# Recognition of a heavy metal-binding domain-containing protein by an antibody Fv

The target was a heavy metal-binding domain-containing protein from Limosilactobacillus, or possibly one domain of it.

Target sequence: MEAVDEITLTTTEKIPENDYRIIGLVFGTATGEEKASAHEQAIKVLRDKAKRVGADVVVAMRFESTSSIVTAYGTAVKIVK

Starting Fv: VH: QVQLQESGPGLVKPSETLSLTCTVSGFSVSDYFLHWVRQAPGKGLEWLGVINNKGYASYNTPFTSRLTISVDTSKNQFSLKLSSVTAADTAVYYCARDSLQAFDHWGQGTLVTVSS VL: EIVLTQSPDFQSVTPKEKVTITCRASQSVGLDLHWYQQKPDQSPKLLIKHISTLESGIPSRFSGSGSGTDFTLTINSLEAEDAATYYCQQSDDLPFTFGQGTKLEIK

A model of the two together, with the target as the first chain:
């Protein structure tokens, strides 16, 4: 874990055991003919943006796609102790 | 057919609150991110803010203290309130739908004039 | 905040000629650059999303290209109905921003 610090993504609005404050909205878009690869790349872009704003978790994540474009949407949050 | 329609008073007095509603049809407000954009007469487009499909809003920096965007899923509407208006807030106000991070559908726009 | 600078601000053009409009971003916006057309007294209309993807119903004489910070909208063989103001817009980071616009007029 110390070599790679990946932000947790969830499709739900809740995270176990913790309250959070919302930092903002984050997005990741990728293109490509293979949707599985484009989804993975969209997630990577979204994760990088969440990391840049100091998020602990991205909640309420969802995708929108066409045959050539995938967009990941999410809400970047900071855990409150 | 996807449609968005702005409504509200066309004239607002200085220091009061500008209040607009966007009524949508052909989709649910709970399925898309929704935006407000304005355009002062003869000027360019200015992004005001977004509300996500769960009701969380984010605003452009100059408006964070004055702007509220909210959604009413039972009426399939979302709205804008801008407090403490001045003549600088005179503009055409548009609502727009976010699809794949682009604004694929826009309302027709409504002119709001701030004047005594 | 990401600033988008369009060039030119204004262009008077002859029908059937090729028109090029540029948009420069103050930092990389990835794929998140879009183009809109606005005719007088109308709402903006999406032309091109994500640099080069033509929106459904938009004539094929419109195309988009670019990468990083430099982007181009091209109109091959201008038609009279293309007289409008054109805006680029980024959605890479909040706040979303627009270029200042490029007005095209017919000679």
């Amino acid at each position: 874990m110390e070599a790679v610090d990946e932000i947790t993504l969830t499709t739900t609005e809740k995270i176990p055991e913790n309250d959070y404050r919302i930092i903002g909205l984050v997005f990741g878009t990728a293109t490509g003919e293979e949707k599985a690869s484009a989804h993975e790349q969209a997630i990577k872009v979204l994760r990088d943006k969440a990391k840049r704003v100091g998020a602990d978790v991205v909640v309420a994540m969802r995708f929108e796609s066409t045959s050539s474009i995938v967009t990941a949407y999410g809400t970047a949050v900071k855990i409150v102790k | 057919q996807v449609q968005l329609q702005e409504s509200g008073p066309g004239l607002v007095k200085p220091s009061e609150t500008l209040s607009l509603t966007c009524t949508v049809s052909g989709f649910s407000v709970s399925d898309y991110f929704l935006h407000w954009v304005r355009q002062a007469p003869g000027k360019g487009l200015e992004w005001l803010g977004v509300i996500n499909n769960k009701g969380y809003a984010s605003y452009n920096t100059p408006f964070t203290s004055r702007l509220t965007i909210s959604v009413d899923t039972s009426k399939n509407q979302f709205s804008l309130k801008l407090s403490s208006v001045t003549a600088a807030d005179t503009a055409v106000y548009y609502c727009a739908r976010d699809s794949l991070q682009a604004f694929d559908h826009w309302g027709q726009g409504t002119l709001v004039t701030v004047s005594s | 905040e990401i600033v988008l600078t369009q060039s030119p601000d204004f262009q008077s053009v002859t029908p059937k000629e090729k028109v090029t409009i540029t948009c420069r971003a103050s930092q990389s916006v990835g794929l998140d650059l879009h183009w809109y057309q606005q005719k007088p007294d109308q709402s903006p209309k999406l032309l091109i999303k994500h640099i080069s993807t033509l929106e459904s119903g938009i004539p094929s004489r419109f195309s988009g290209s670019g990468s990083g910070t430099d982007f181009t909208l091209t109109i091959n063989s201008l038609e009279a109905e293309d007289a409008a103001t054109y805006y680029c817009q980024q959605s890479d980071d909040l706040p979303f921003t627009f270029g200042q616009g490029t007005k095209l007029e017919i000679k």

The site centred on a set of strands, where I22, L25, F27, I69 and Y73 offered nonpolar surface among threonines and the charged R62 and E64. It also took in loop residues such as E13 and the helical K49, R52 and V53.

HC and LC mark the antibody's heavy and light chains, and residues without a prefix belong to the target. Numbering is sequential along each chain. All structures and outcomes were computed, not measured in an assay.

## HC D31K, HC G55E and HC D98E

This variant's predicted grip was far looser than that of the starting Fv. HC D98 had hydrogen-bonded to Y73, HC D31 had grazed R62, and HC G55 had lacked a regular partner. A lysine near R62 may have been repelled, but the complex was too uncertain to tell.

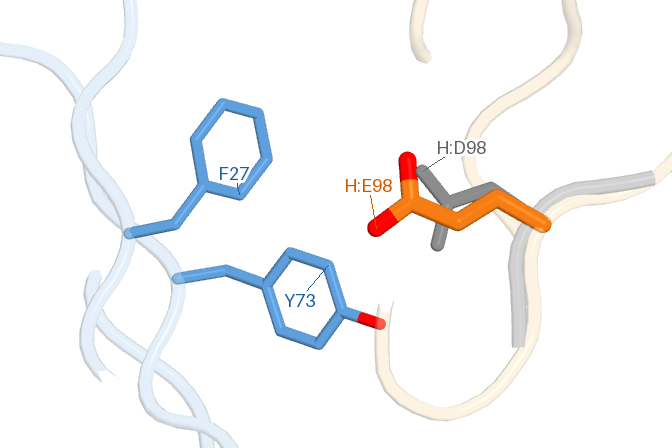
HC D98E overlaid on the earlier pose near F27 and Y73, with the old side chain gray, the new one orange and target residues blue. Here and below, any dashes link polar atoms that lie close in one sampled model; the text goes by what most predictions agree on, which may be fewer bonds.

## HC Y56L and HC L100V

Under these mutations, predicted affinity went down sharply. HC L56 kept the tyrosine's contacts with I22 and L25 but not G24. HC V100 still lay against E64, S65 and I69, but lost the backbone hydrogen bond to Y73, and bonds from other residues to T29, Y73 and T75 also disappeared. Valine branches next to the backbone and may have distorted CDR-H3.

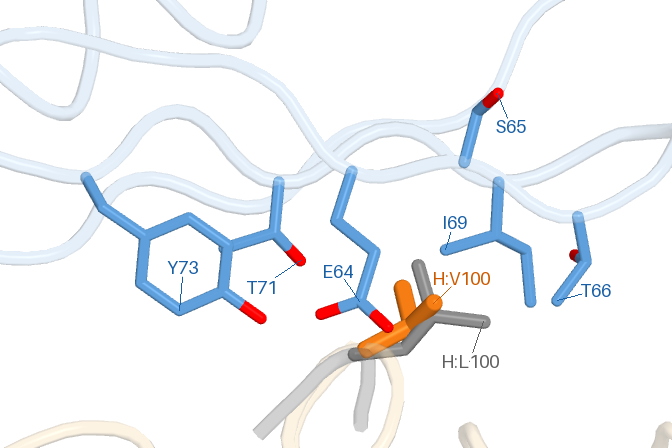
HC L100V beside E64, S65, I69 and Y73.

## HC G55I and HC S99R

This pair was a loser for predicted binding. HC S99 had hydrogen-bonded to E64, whereas arginine only brushed E64 and T66. HC I55 added marginal contact with A60 and T75, apparently too little to offset this loss and that of hydrogen bonds to Y73 and T75 elsewhere.

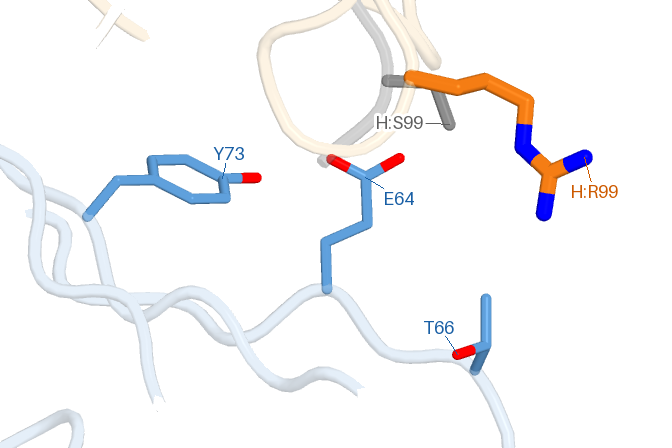
HC S99R with E64, T66 and Y73.

## HC N52P and LC D32N

The computed result was a large loss in affinity. HC N52 had rested on L25 and hydrogen-bonded to T75; proline, which has no polar side chain, did neither. LC N32 exchanged a salt bridge to K49 for a hydrogen bond to T29, while LC D93 took over K49. CDR-H3 also lost bonds to E64 and Y73, suggesting a wider disturbance.

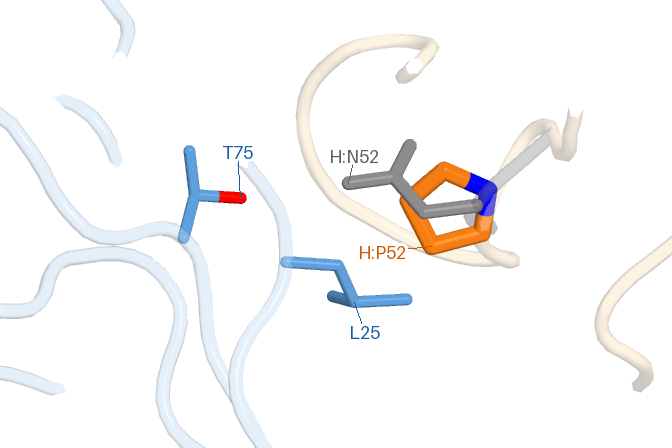
HC N52P with L25 and T75.

## HC L100K, LC L31F and LC L94I

The modelled grip loosened greatly. HC L100 had fitted against E64, S65 and I69, LC L31 against A30, and LC L94 against L25 and F27. The variant could not be placed reliably, so the cost of replacing each leucine remained unknown.

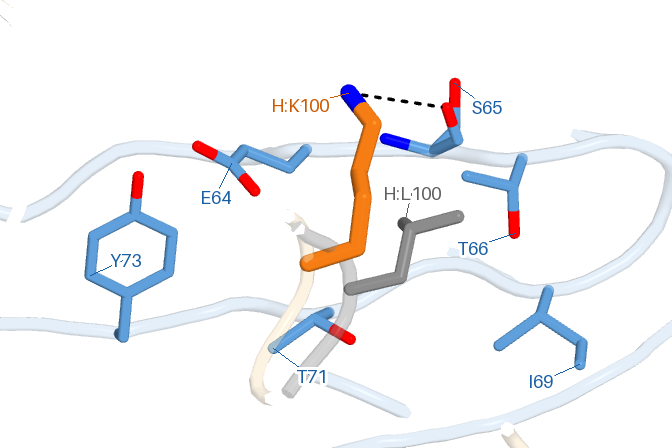
HC L100K with E64, S65, I69 and Y73.

## HC L100I and LC D32G

With this pair, expected affinity fell steeply, again without a dependable binding geometry. Glycine removed the carboxylate that had paired with K49. Isoleucine moved the branch at HC 100 closer to a backbone that had bonded to E64 and Y73. Either could have been responsible.

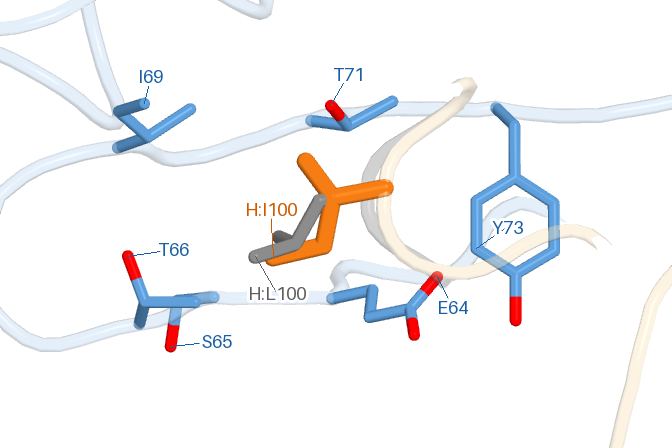
HC L100I with E64, S65, I69 and Y73.

## HC F33L and LC D93W

This combination was a winner for predicted binding and replaced the starting Fv as the current lead. LC D93 had made no persistent contact, but tryptophan lay across K49, R52 and V53. A broad indole suits valine and the aliphatic stems of basic residues. The smaller HC L33 kept F27 and Y73 while releasing L25. The new helical contact plausibly outweighed lost hydrogen bonds to Y73 and E64, although neither mutation was tested alone.

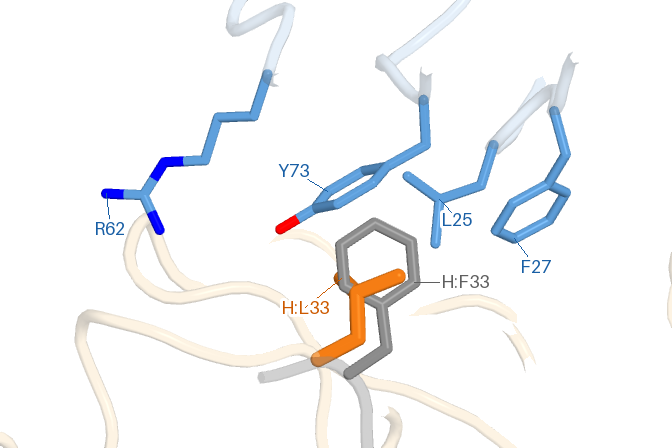
HC F33L among L25, F27, R62 and Y73.

## HC Y32R, HC L33I and HC N52R

The prediction showed essentially no change in affinity, and the current lead stayed. HC R32 turned a glancing contact with E64 into a salt bridge, and HC I33 added L25. HC R52 reached L25, A60 and Y73, where asparagine had only skimmed T75. It also brought positive charge close to R62, which may have cancelled the gains.

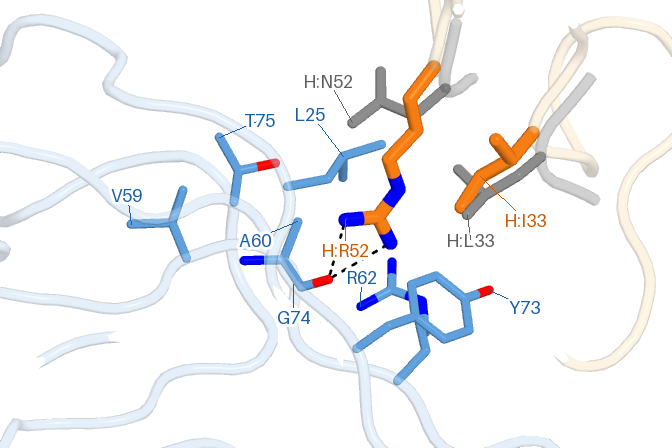
HC N52R and HC L33I near L25, A60, R62 and Y73.

## HC L33I, HC Q101G and LC D92Y

The predicted grip became far weaker, and no trustworthy complex emerged. HC Q101 had lain against F27 and T71 and hydrogen-bonded to T29, while LC D92 had formed a salt bridge with K49. Losing these side chains seemed a likelier cause than HC L33I, which the preceding variant had accommodated.

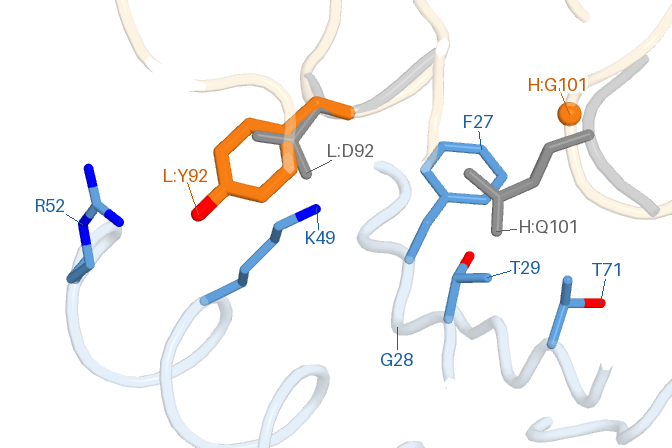
LC D92Y and HC Q101G overlaid on the earlier pose near F27, T29, K49 and T71.

## HC Q101R, LC D32G and LC W93N

Under these mutations, computed affinity dropped a long way. HC R101 gained a salt bridge to E64 but gave up the hydrogen bond to T29. LC D32 also bonded to T29 in the current lead, and glycine could not. LC N93 retained K49 but not R52 or V53. The new charge pair apparently could not repay these losses.

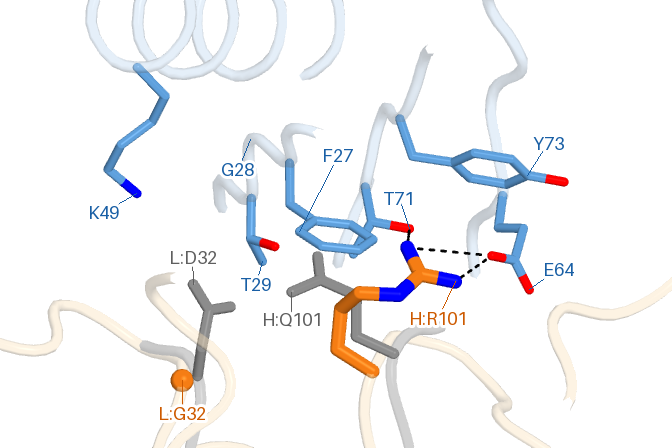
HC Q101R and LC D32G with F27, T29, K49 and E64.

## HC Y56L, HC S99R and LC L31I

This set was a winner for modelled binding and became the current lead. HC L56 met I22 and T75 as tyrosine had, HC R99 remained peripheral near E64, and LC I31 kept T29 but left A30. These contacts hardly explained the gain. Elsewhere, HC S58 acquired a hydrogen bond to the L25 backbone and HC K54 reached A60, perhaps reflecting a better-seated CDR-H2. Both HC mutations had earlier appeared in losing variants, with different partners and on the starting background.

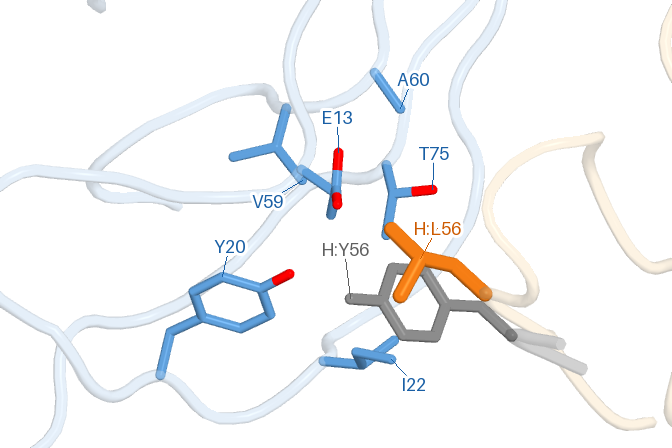
HC Y56L among E13, Y20, I22 and T75.

## HC Q101M, LC D32G and LC W93D

The outcome was a large predicted loss in affinity. Methionine preserved the packing of HC 101 against F27 and T71, but neither it nor LC G32 hydrogen-bonded to T29. LC D93 only skirted F27 and K49 instead of covering the helix, and LC D92 lost its salt bridge.

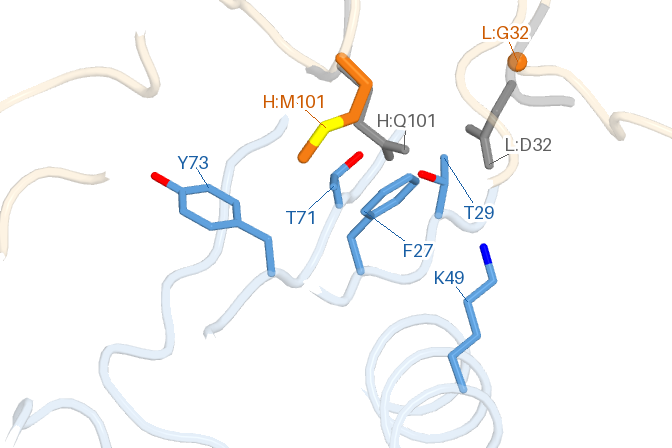
HC Q101M and LC D32G with F27, T29, K49 and T71.

## HC N53T and LC D32N

The predicted grip tightened, and this variant became the current lead. HC T53 settled against R62, which asparagine had scarcely reached, while HC D31 gained a salt bridge to R62 and HC N52 a hydrogen bond to T75. LC N32 kept the aspartate's bond to T29, an interaction that needs no charge. Better engagement of R62 was a plausible cause, though the mutations were not separated.

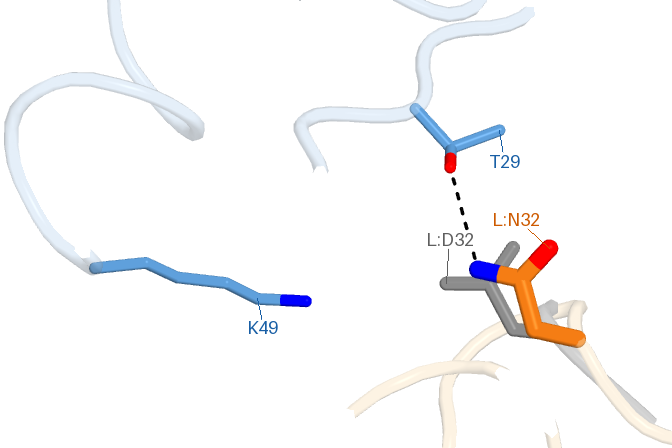
LC D32N with T29 and K49.

## HC L33F, HC T53N and LC W93F

With these mutations, modelled affinity went down markedly. HC F33 lacked the leucine's contact with F27, HC N53 drew back from R62, and HC D31 lost its salt bridge. Yet LC F93 still covered K49, R52 and V53, and HC R99 gained a salt bridge to E64, so the contacts only partly explained the size of the drop.

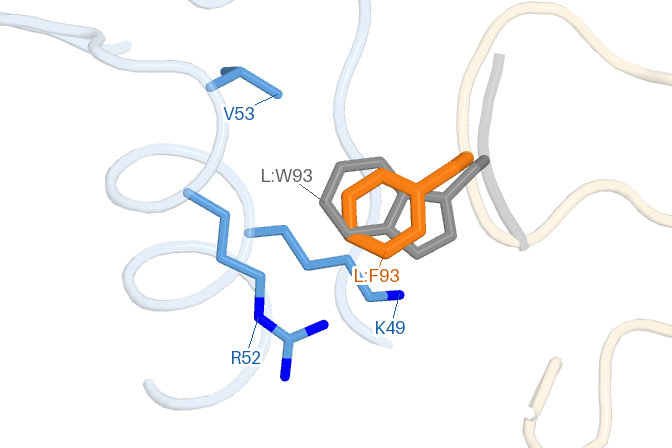
LC W93F with K49, R52 and V53.

## HC L33I, HC A57T and LC W93N

This variant was a loser for expected binding. HC I33 held L25 and Y73 but not F27, and HC T57, like alanine, merely grazed I22. LC N93 again kept K49 while losing R52 and V53. Reduced nonpolar packing was the likely cost.

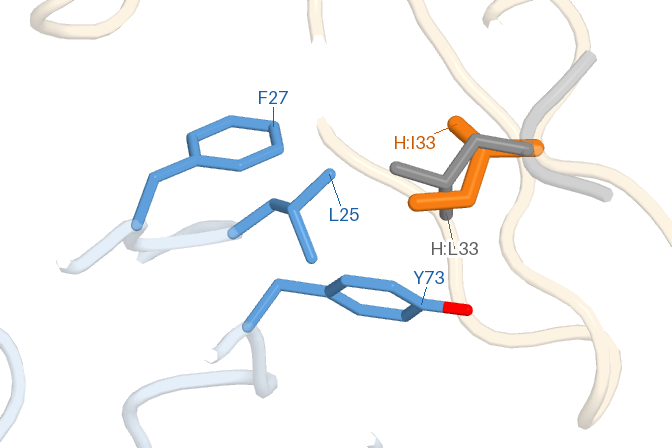
HC L33I with L25, F27 and Y73.

## The final lead

The best design carried HC F33L, HC N53T, HC Y56L and HC S99R together with LC L31I, LC D32N and LC D93W. It was predicted to bind far better than the starting Fv, and its interface was modelled with confidence.

Final Fv: VH: QVQLQESGPGLVKPSETLSLTCTVSGFSVSDYLLHWVRQAPGKGLEWLGVINTKGLASYNTPFTSRLTISVDTSKNQFSLKLSSVTAADTAVYYCARDRLQAFDHWGQGTLVTVSS VL: EIVLTQSPDFQSVTPKEKVTITCRASQSVGINLHWYQQKPDQSPKLLIKHISTLESGIPSRFSGSGSGTDFTLTINSLEAEDAATYYCQQSDWLPFTFGQGTKLEIK

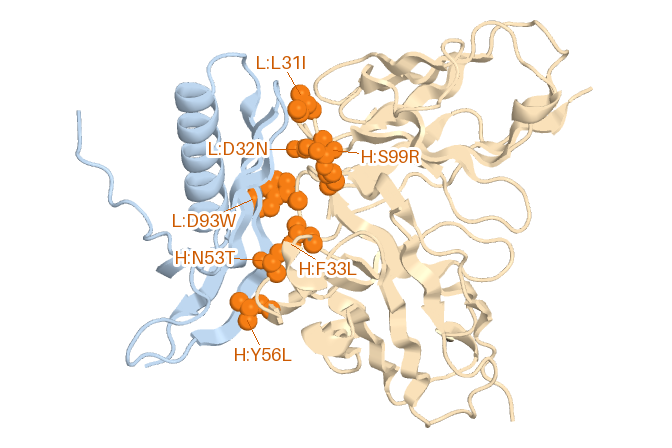
The final complex, with the target pale blue, the Fv pale orange and side chains that differ from the start as orange spheres.

## What the target asked of a binder

The predictions favored nonpolar cover for L25, F27 and Y73, supplied by HC L33, HC V50, LC L94 and LC F96. On the helix they favored tryptophan at LC 93, beside an aspartate at LC 92 that paired with K49. In CDR-H3 they favored leucine at HC 100, with its backbone bonded to E64, and glutamine at HC 101, which combined packing with hydrogen bonds to T29 and T71. Around this core, the amides of LC N32 and HC N52 bonded to T29 and T75 respectively, HC D31 and HC T53 engaged R62, and HC L56 covered I22.

The predictions disfavored every variant that replaced HC L100, HC Q101 or LC W93, or that placed glycine at LC 32 or proline at HC 52. Extra salt bridges to E64 did not ensure a gain. Because mutations always came in groups, these preferences were inferences about combinations, and a mutation from a losing variant could still belong in a winning one.